Side-chain replacements in a minibinder against a Nocardia DUF1877 family protein

The binder covers a largely nonpolar surface of its target, a DUF1877 family protein from Nocardia. Aromatic side chains and prolines from loops, a helix and strands make up much of this surface, with acidic residues among them.

Target sequence: MGAVMSFSRVSTAELEMAMRHKDIAEEFLAGYEPSADDPSGYLDKAWGGLNYLLEAAGTGVDLFFTPTPLPIGEYNGWTAQEVARTAEILSKTPFSKLAEHYNGVRMVEAQVYPNLWGDTRNDGLGYLREYYTKLVAVFQHAAEHDAGLLQHFG

Starting binder, 89 residues: MSEEEKKEALKFYFRKLIDLLRIFSKGNKEIQKKVEKLEKKFEKNVDNLDNEEKEISIKMILKMIFLLEITGGSPYIMNKAIEKIFELL

Backbone model:
Amino acid sequence: MGAVMSFSRVSTAELEMAMRHKDIAEEFLAGYEPSADDPSGYLDKAWGGLNYLLEAAGTGVDLFFTPTPLPIGEYNGWTAQEVARTAEILSKTPFSKLAEHYNGVRMVEAQVYPNLWGDTRNDGLGYLREYYTKLVAVFQHAAEHDAGLLQHFG
Amino acid sequence: MSEEEKKEALKFYFRKLIDLLRIFSKGNKEIQKKVEKLEKKFEKNVDNLDNEEKEISIKMILKMIFLLEITGGSPYIMNKAIEKIFELL
Repeated sequence: MGAVMSFSRVSTAELEMAMRHKDIAEEFLAGYEPSADDPSGYLDKAWGGLNYLLEAAGTGVDLFFTPTPLPIGEYNGWTAQEVARTAEILSKTPFSKLAEHYNGVRMVEAQVYPNLWGDTRNDGLGYLREYYTKLVAVFQHAAEHDAGLLQHFG
Repeated sequence: MSEEEKKEALKFYFRKLIDLLRIFSKGNKEIQKKVEKLEKKFEKNVDNLDNEEKEISIKMILKMIFLLEITGGSPYIMNKAIEKIFELL
């Protein structure tokens, strides 16, 4: 059992309301009905490994500490402007560039959550590749709609 | 909220963060030294933050406490949290 990260596409108006109180963010997520064209914003437990590689590659993308004021607790809001900027960075960062920084021994030594990266029975790199594809897709799709993202971490 | 109330809130949440970092950094002298430096820098610089900066810092500290609790004190998260607070101060 472990902590997972997810993203849900929100309009600017929806984001502004959700960032007022966590109860409003919770109600939004409980009623969230993505269209068939919305990519999955679910990153499972990949968030730590992806953040490690994004940092090592020098992208400036930070999945934990966004530049705008944070909602309380387990929620972050990403404005449409932040989404567009991040989507542009991700579009220029193929997974092969992140993969250059994958090092299971170093990641275990740094204790990158969930600390599975050094076990050769796990395809940690393939796991990160799969979820990077989803991360890029959710940011690109939201950017195309001039939308923000509501991030849940729990 | 008055400037004094916001300063006291920041001190309260910062102390909670420091206590948590000390618990999770048992057996890690490198992180323990960083926590000591962070505490000293906070004491020197807290009065230099305006009310908006204090509010942002409180929100950031609450996020750090949350991340440390759900990761069980991951050293990766501890180091990132320490770095981020140094940047805010």

Binder helix 3 lies across the target's Phe65, Leu70 and Phe153, while helix 4 meets its Tyr52, Phe64 and Val112. All structures and binding changes described here are computational predictions, not experimental observations. Each design is built on, and compared with, the best one so far, called the parent sequence. Replacements are always in the binder.

1. The replacement p.Lys59Tyr is expected to leave affinity about unchanged. In helix 3, the lysine only grazes the target's Pro69 and Leu70, whereas the tyrosine rests against both and reaches Pro71. Aromatic rings generally suit proline surfaces, but the added contact brings no clear gain, and the parent sequence stays.

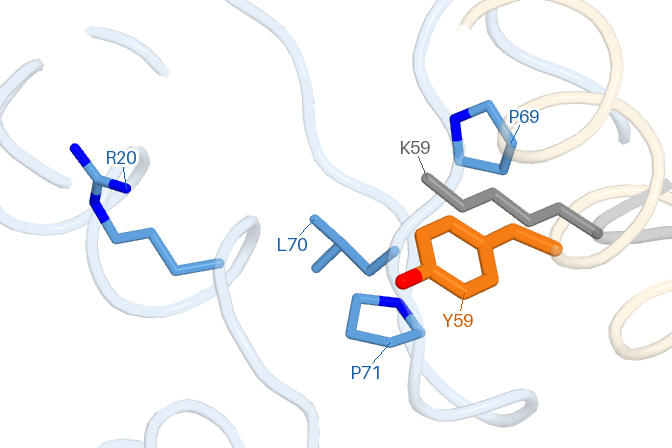
The p.Lys59Tyr site, with the old side chain in gray, the new one in orange and target residues, including Pro69, Leu70 and Pro71, in blue. Only one of the repeated predictions is pictured each time, with dashes for its possible hydrogen bonds; the discussion ignores those that don't recur across predictions.

2. The design with p.Tyr76Gln is expected to be a stronger binder. The helix 4 tyrosine hydrogen-bonds to the target's Asn51 and Tyr52 backbone. Glutamine instead bonds to the backbone of Gly48 and Tyr113, still touching Val112, and binder Lys80 gains a salt bridge to target Asp62. A slim, flexible amide may fit these backbone groups better than a ring does. This becomes the parent sequence.

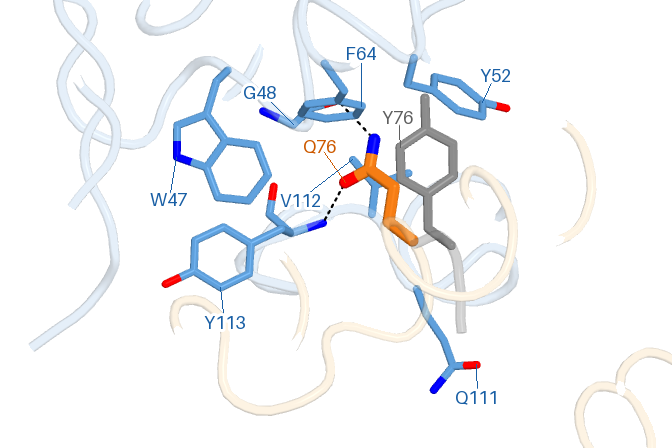
The p.Tyr76Gln site with target Gly48, Tyr52, Val112 and Tyr113.

3. Together, p.Lys59Arg, p.Phe66Met and p.Lys84Pro are expected to reduce affinity greatly. In the parent sequence, Phe66 in helix 3 lies against target Gly73 and Glu74, and Lys84 in helix 4 against Phe65. The variant cannot be placed reliably on the target. Proline may disrupt helix 4, though its effect is not isolated.

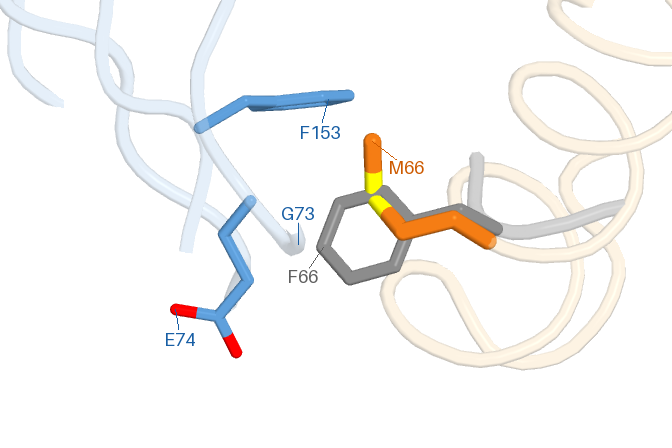
The p.Phe66Met site with target Gly73, Glu74 and Phe153.

4. With p.Lys84Ala alone, the design is expected to be a much weaker binder. Alanine still touches target Phe65, but binder Lys63 and Met64 lose hold of that ring, and Lys63 also leaves Pro71. A methyl group may be too small to support the surrounding packing.

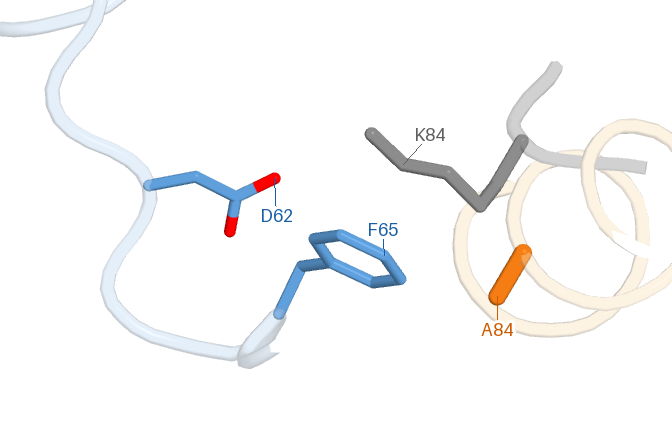
The p.Lys84Ala site with target Asp62 and Phe65.

5. A large reduction in affinity is expected from p.Ile77Phe. The helix 4 isoleucine nestles against target Trp47 and Phe64, and with phenylalanine no dependable binding arrangement emerges. The rigid ring is plausibly too bulky for the space beside these aromatic residues.

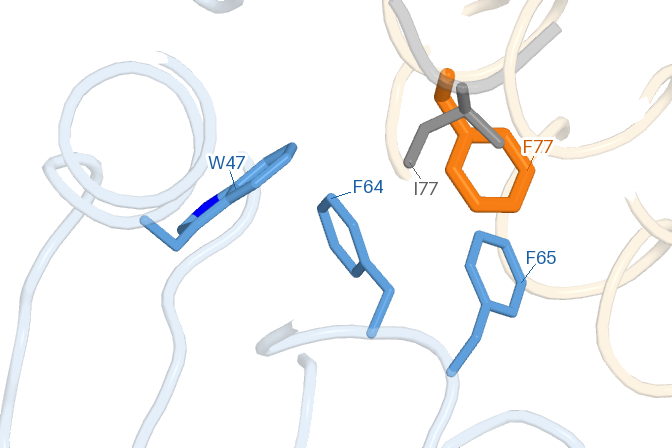
The p.Ile77Phe site with target Trp47, Phe64 and Phe65.

6. Combining p.Lys59Tyr, p.Phe66His and p.Lys80Arg is expected to enhance affinity. Tyr59 again covers target Pro69, Leu70 and Pro71. His66 keeps the contacts with Gly73 and Glu74 and adds a hydrogen bond to the Phe153 backbone, which a phenyl ring cannot make. In helix 4, Arg80 retains the Asp62 salt bridge and Phe64 contact while reaching Phe65. Tyr59 made little difference alone, which hints at the other replacements without separating them. All three enter the parent sequence.

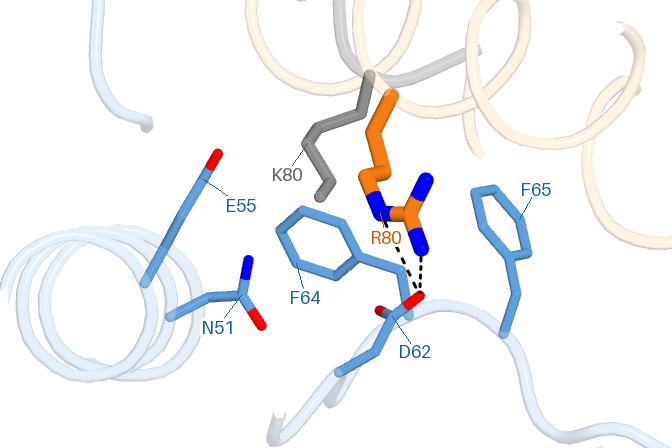
The p.Lys80Arg site with target Asp62, Phe64 and Phe65.

7. The design carrying p.Tyr59Phe, p.Gln76Asn and p.Arg80Gln is expected to be a far weaker binder. It has no trustworthy modelled position, so its contacts are unknown. Asparagine may be too short for the backbone bonds of Gln76, and neutral glutamine cannot form a salt bridge with target Asp62. The loss of the Tyr59 hydroxyl cannot be judged separately.

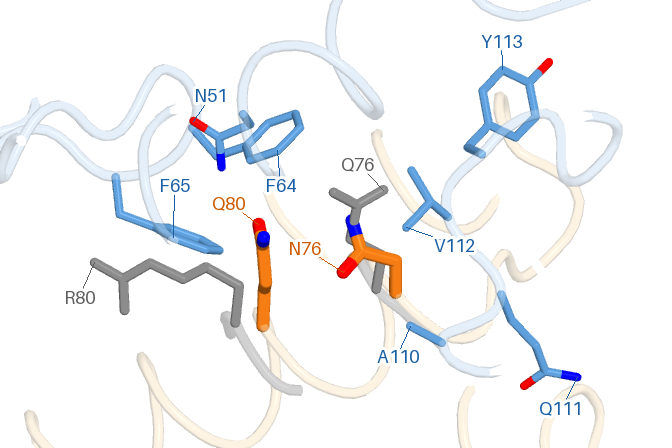
The p.Gln76Asn and p.Arg80Gln sites with target Phe64, Phe65, Val112 and Tyr113.

8. Affinity is expected to fall sharply with p.Ile56Met, p.Gln76Leu and p.Ile77Tyr. Met56 in helix 3 meets target Pro69 more fully than isoleucine does, but Leu76 cannot make the glutamine's hydrogen bonds. Tyr77 leaves Trp47 and Phe64 to bond with the Tyr113 backbone, and the binder shifts. The result is consistent with position 77 disfavoring rings, although the lost amide may also matter.

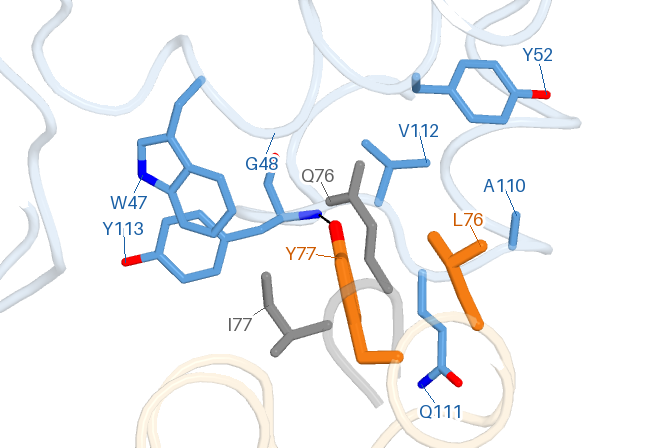
The p.Gln76Leu and p.Ile77Tyr sites with target Trp47, Gly48, Val112 and Tyr113.

9. Introducing p.Tyr59Leu, p.Ala81Arg and p.Lys84Arg is expected to give a much weaker binder. The changes remove the ring lying on target Pro69 to Pro71 and place large cations in helix 4, at positions that face Phe65. Crowding is conceivable, but the complex is too uncertain to show a cause.

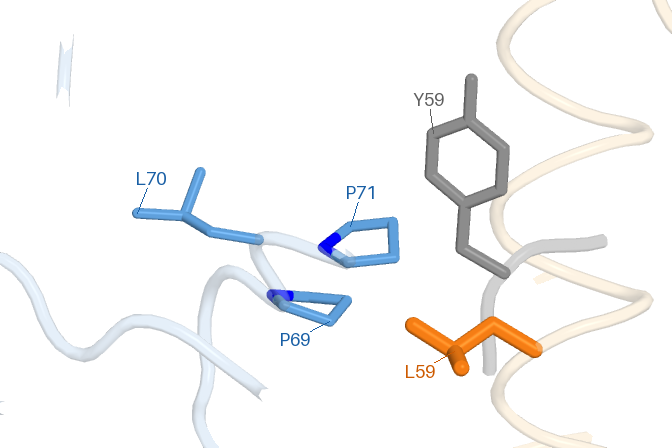
The p.Tyr59Leu site with target Pro69, Leu70 and Pro71.

10. The replacement p.Lys63Thr is expected to enhance affinity. The helix 3 lysine stretches toward target Tyr75 and Asn76 and hydrogen-bonds to the backbone of Gly73 and Glu74. Threonine keeps the Gly73 bond and the Phe65 contact, gives up the rest and gains Phe153. A compact, uncharged side chain may be easier to bury near these rings. Thr63 joins the parent sequence.

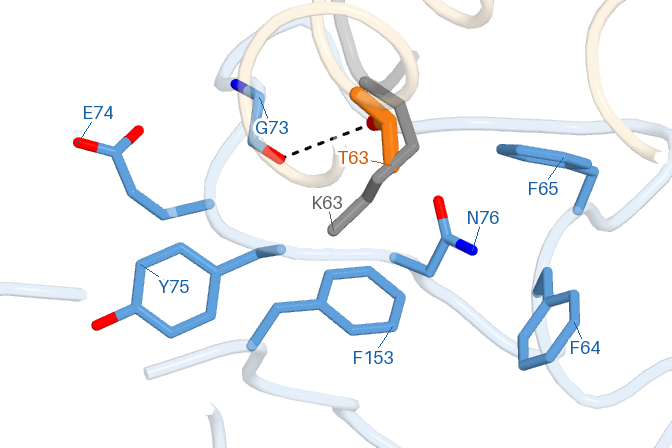
The p.Lys63Thr site with target Phe65, Gly73, Glu74 and Phe153.

11. With p.Lys84Val, expected affinity is essentially the same, and the parent sequence is kept. Valine maintains the contact with target Phe65, while binder Met60 trades Phe65 for Pro67. Set beside the alanine result, obtained in an earlier background, this suggests that position 84 needs some nonpolar bulk more than a charge.

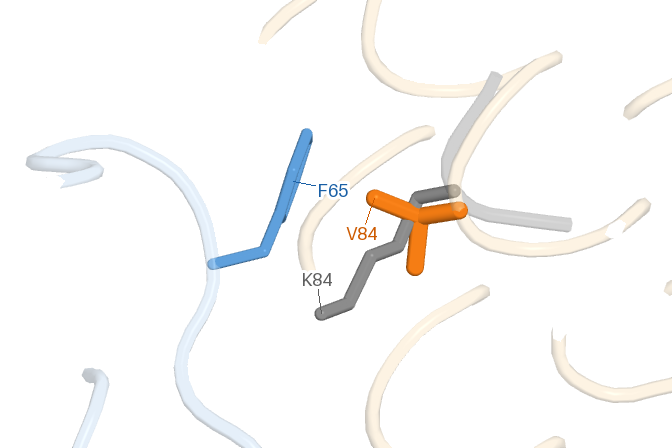
The p.Lys84Val site with target Phe65.

12. On its own, p.Arg80Gln is expected to reduce affinity greatly. Glutamine still lies against target Phe64 and Phe65, but the Asp62 salt bridge disappears, and helix 3 loses contacts with Pro69, Leu70 and Phe65. The charge pair probably anchors the interface, and its removal could be enough to explain design 7.

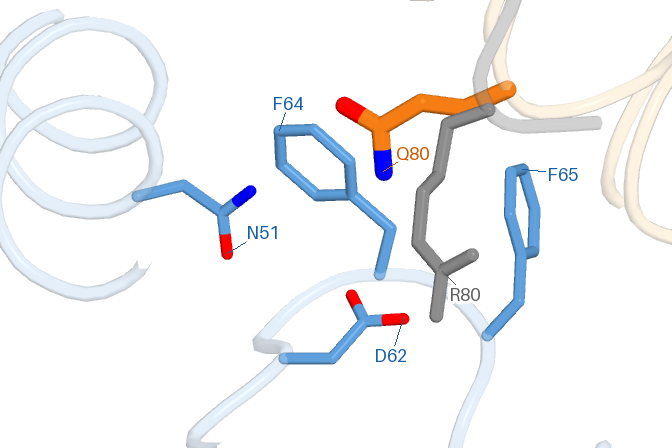
The p.Arg80Gln site with target Asp62, Phe64 and Phe65.

13. The p.Leu67Ile design is expected to bind about as well as the parent sequence, which is retained. Either isomer bridges target Phe65 and Phe153 from helix 3, although binder Thr63 now loses its Phe65 contact. This hydrophobic site appears to tolerate a change in branching.

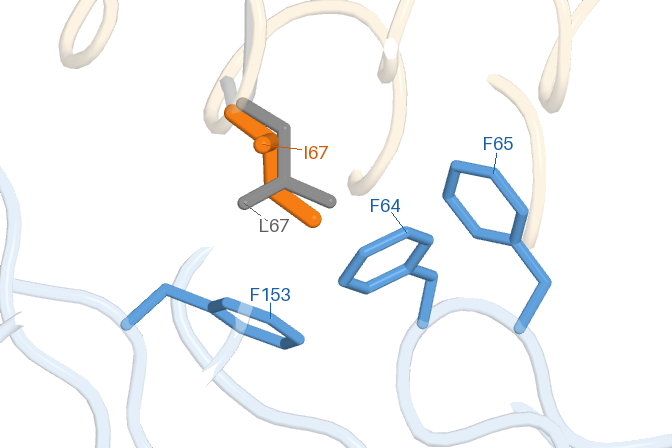
The p.Leu67Ile site with target Phe64, Phe65 and Phe153.

14. A much weaker binder is expected from p.Tyr59Ala, p.Met64Phe and p.Lys84Val. Ala59 keeps only target Pro69. In helix 3, the new phenylalanine gives up the methionine's contact with Phe65 and merely brushes target Phe64, while Val84 has no lasting partner. Since valine was tolerated alone, the helix 3 replacements are the likelier causes.

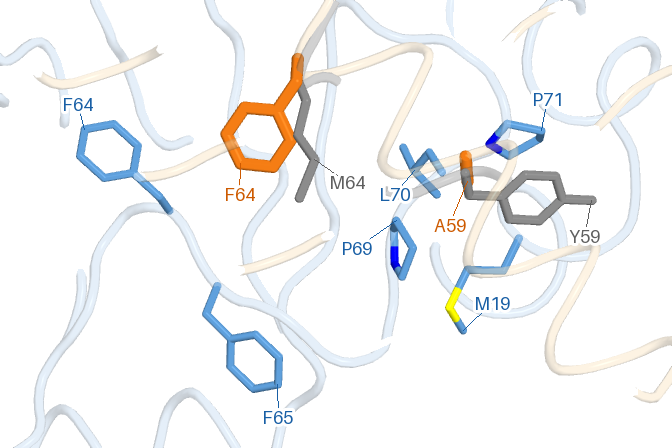
The p.Tyr59Ala and p.Met64Phe sites with target Phe65, Pro69, Leu70 and Pro71.

15. The set p.Ile56Leu, p.Arg80Val and p.Lys84Ser is expected to reduce affinity substantially. Leu56 preserves the contact with target Pro69, but Val80 loses Asp62 and Phe65, and Ser84 scarcely reaches Phe65. Binder Thr63 and Met64 also leave that ring. Both the missing charge at 80 and the small side chain at 84 echo earlier losses.

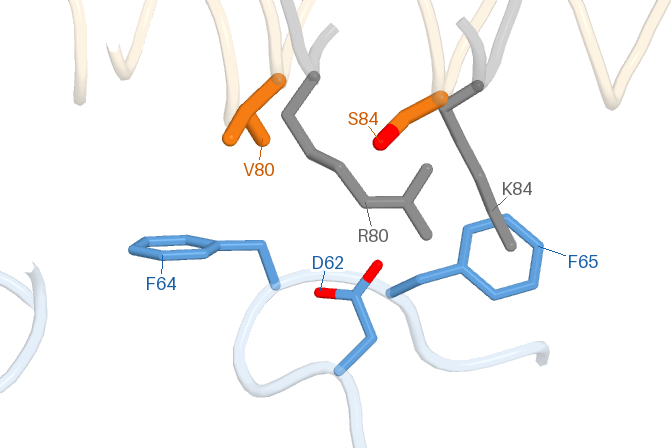
The p.Arg80Val and p.Lys84Ser sites with target Asp62, Phe64 and Phe65.

16. With p.Asn28Leu, p.Pro75Lys and p.Lys84Tyr, the design is expected to be a far weaker binder. Loop residue 28 loses its slight contact with target Gln111, while in helix 4 Lys75 still meets Gln111 and Tyr84 still meets Phe65. The binder shifts, however, and its Thr63 parts from Gly73 and Phe153. The local contacts do not reveal which replacement is responsible.

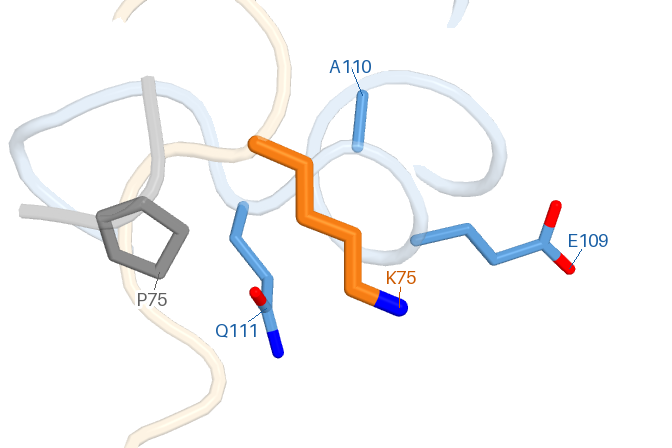
The p.Pro75Lys site with target Glu109, Ala110 and Gln111.

17. Little change in affinity is expected from p.Ala81Gln, so the parent sequence stands. Glutamine touches target Phe65 from helix 4 as alanine does, while binder Thr63 and Leu67 lose contact with it. The longer side chain seems to be accommodated without benefit.

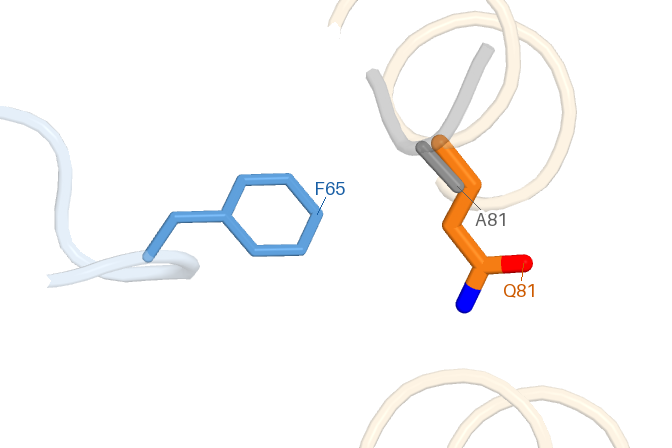
The p.Ala81Gln site with target Phe65.

The best overall is design 10, which carries p.Lys59Tyr, p.Lys63Thr, p.Phe66His, p.Tyr76Gln and p.Lys80Arg. Its interface is modelled with confidence, and it is expected to be a much stronger binder than the starting design.

Final sequence: MSEEEKKEALKFYFRKLIDLLRIFSKGNKEIQKKVEKLEKKFEKNVDNLDNEEKEISIYMILTMIHLLEITGGSPQIMNRAIEKIFELL

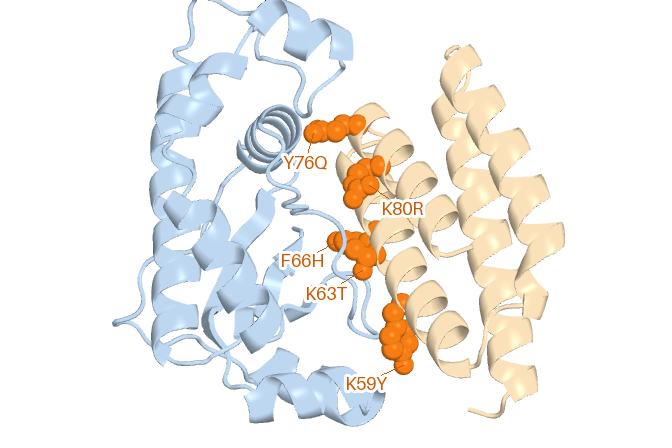
The final complex, with the target in pale blue, the binder in pale orange and side chains that differ from the start as orange spheres.

The predictions favor a binder that surrounds the target's Phe64, Phe65 and Phe153 with nonpolar surface and adds well-placed polar bonds. In helix 4, they favor a positive charge at 80 to pair with target Asp62, glutamine at 76 to reach the Gly48 and Tyr113 backbone, and isoleucine at 77 against Trp47 and Phe64. Lysine or valine serves at 84, and alanine or glutamine at 81. In helix 3, they favor compact threonine at 63 and leucine or isoleucine at 67, with Met60 and Met64 retained against target Phe65. Tyrosine at 59 and histidine at 66 suit the target's proline-bearing loop and Phe153 backbone respectively, though their benefit appears only in combination with Arg80. The predictions argue against a neutral residue at 80, an aromatic ring at 77 and a very small side chain at 84.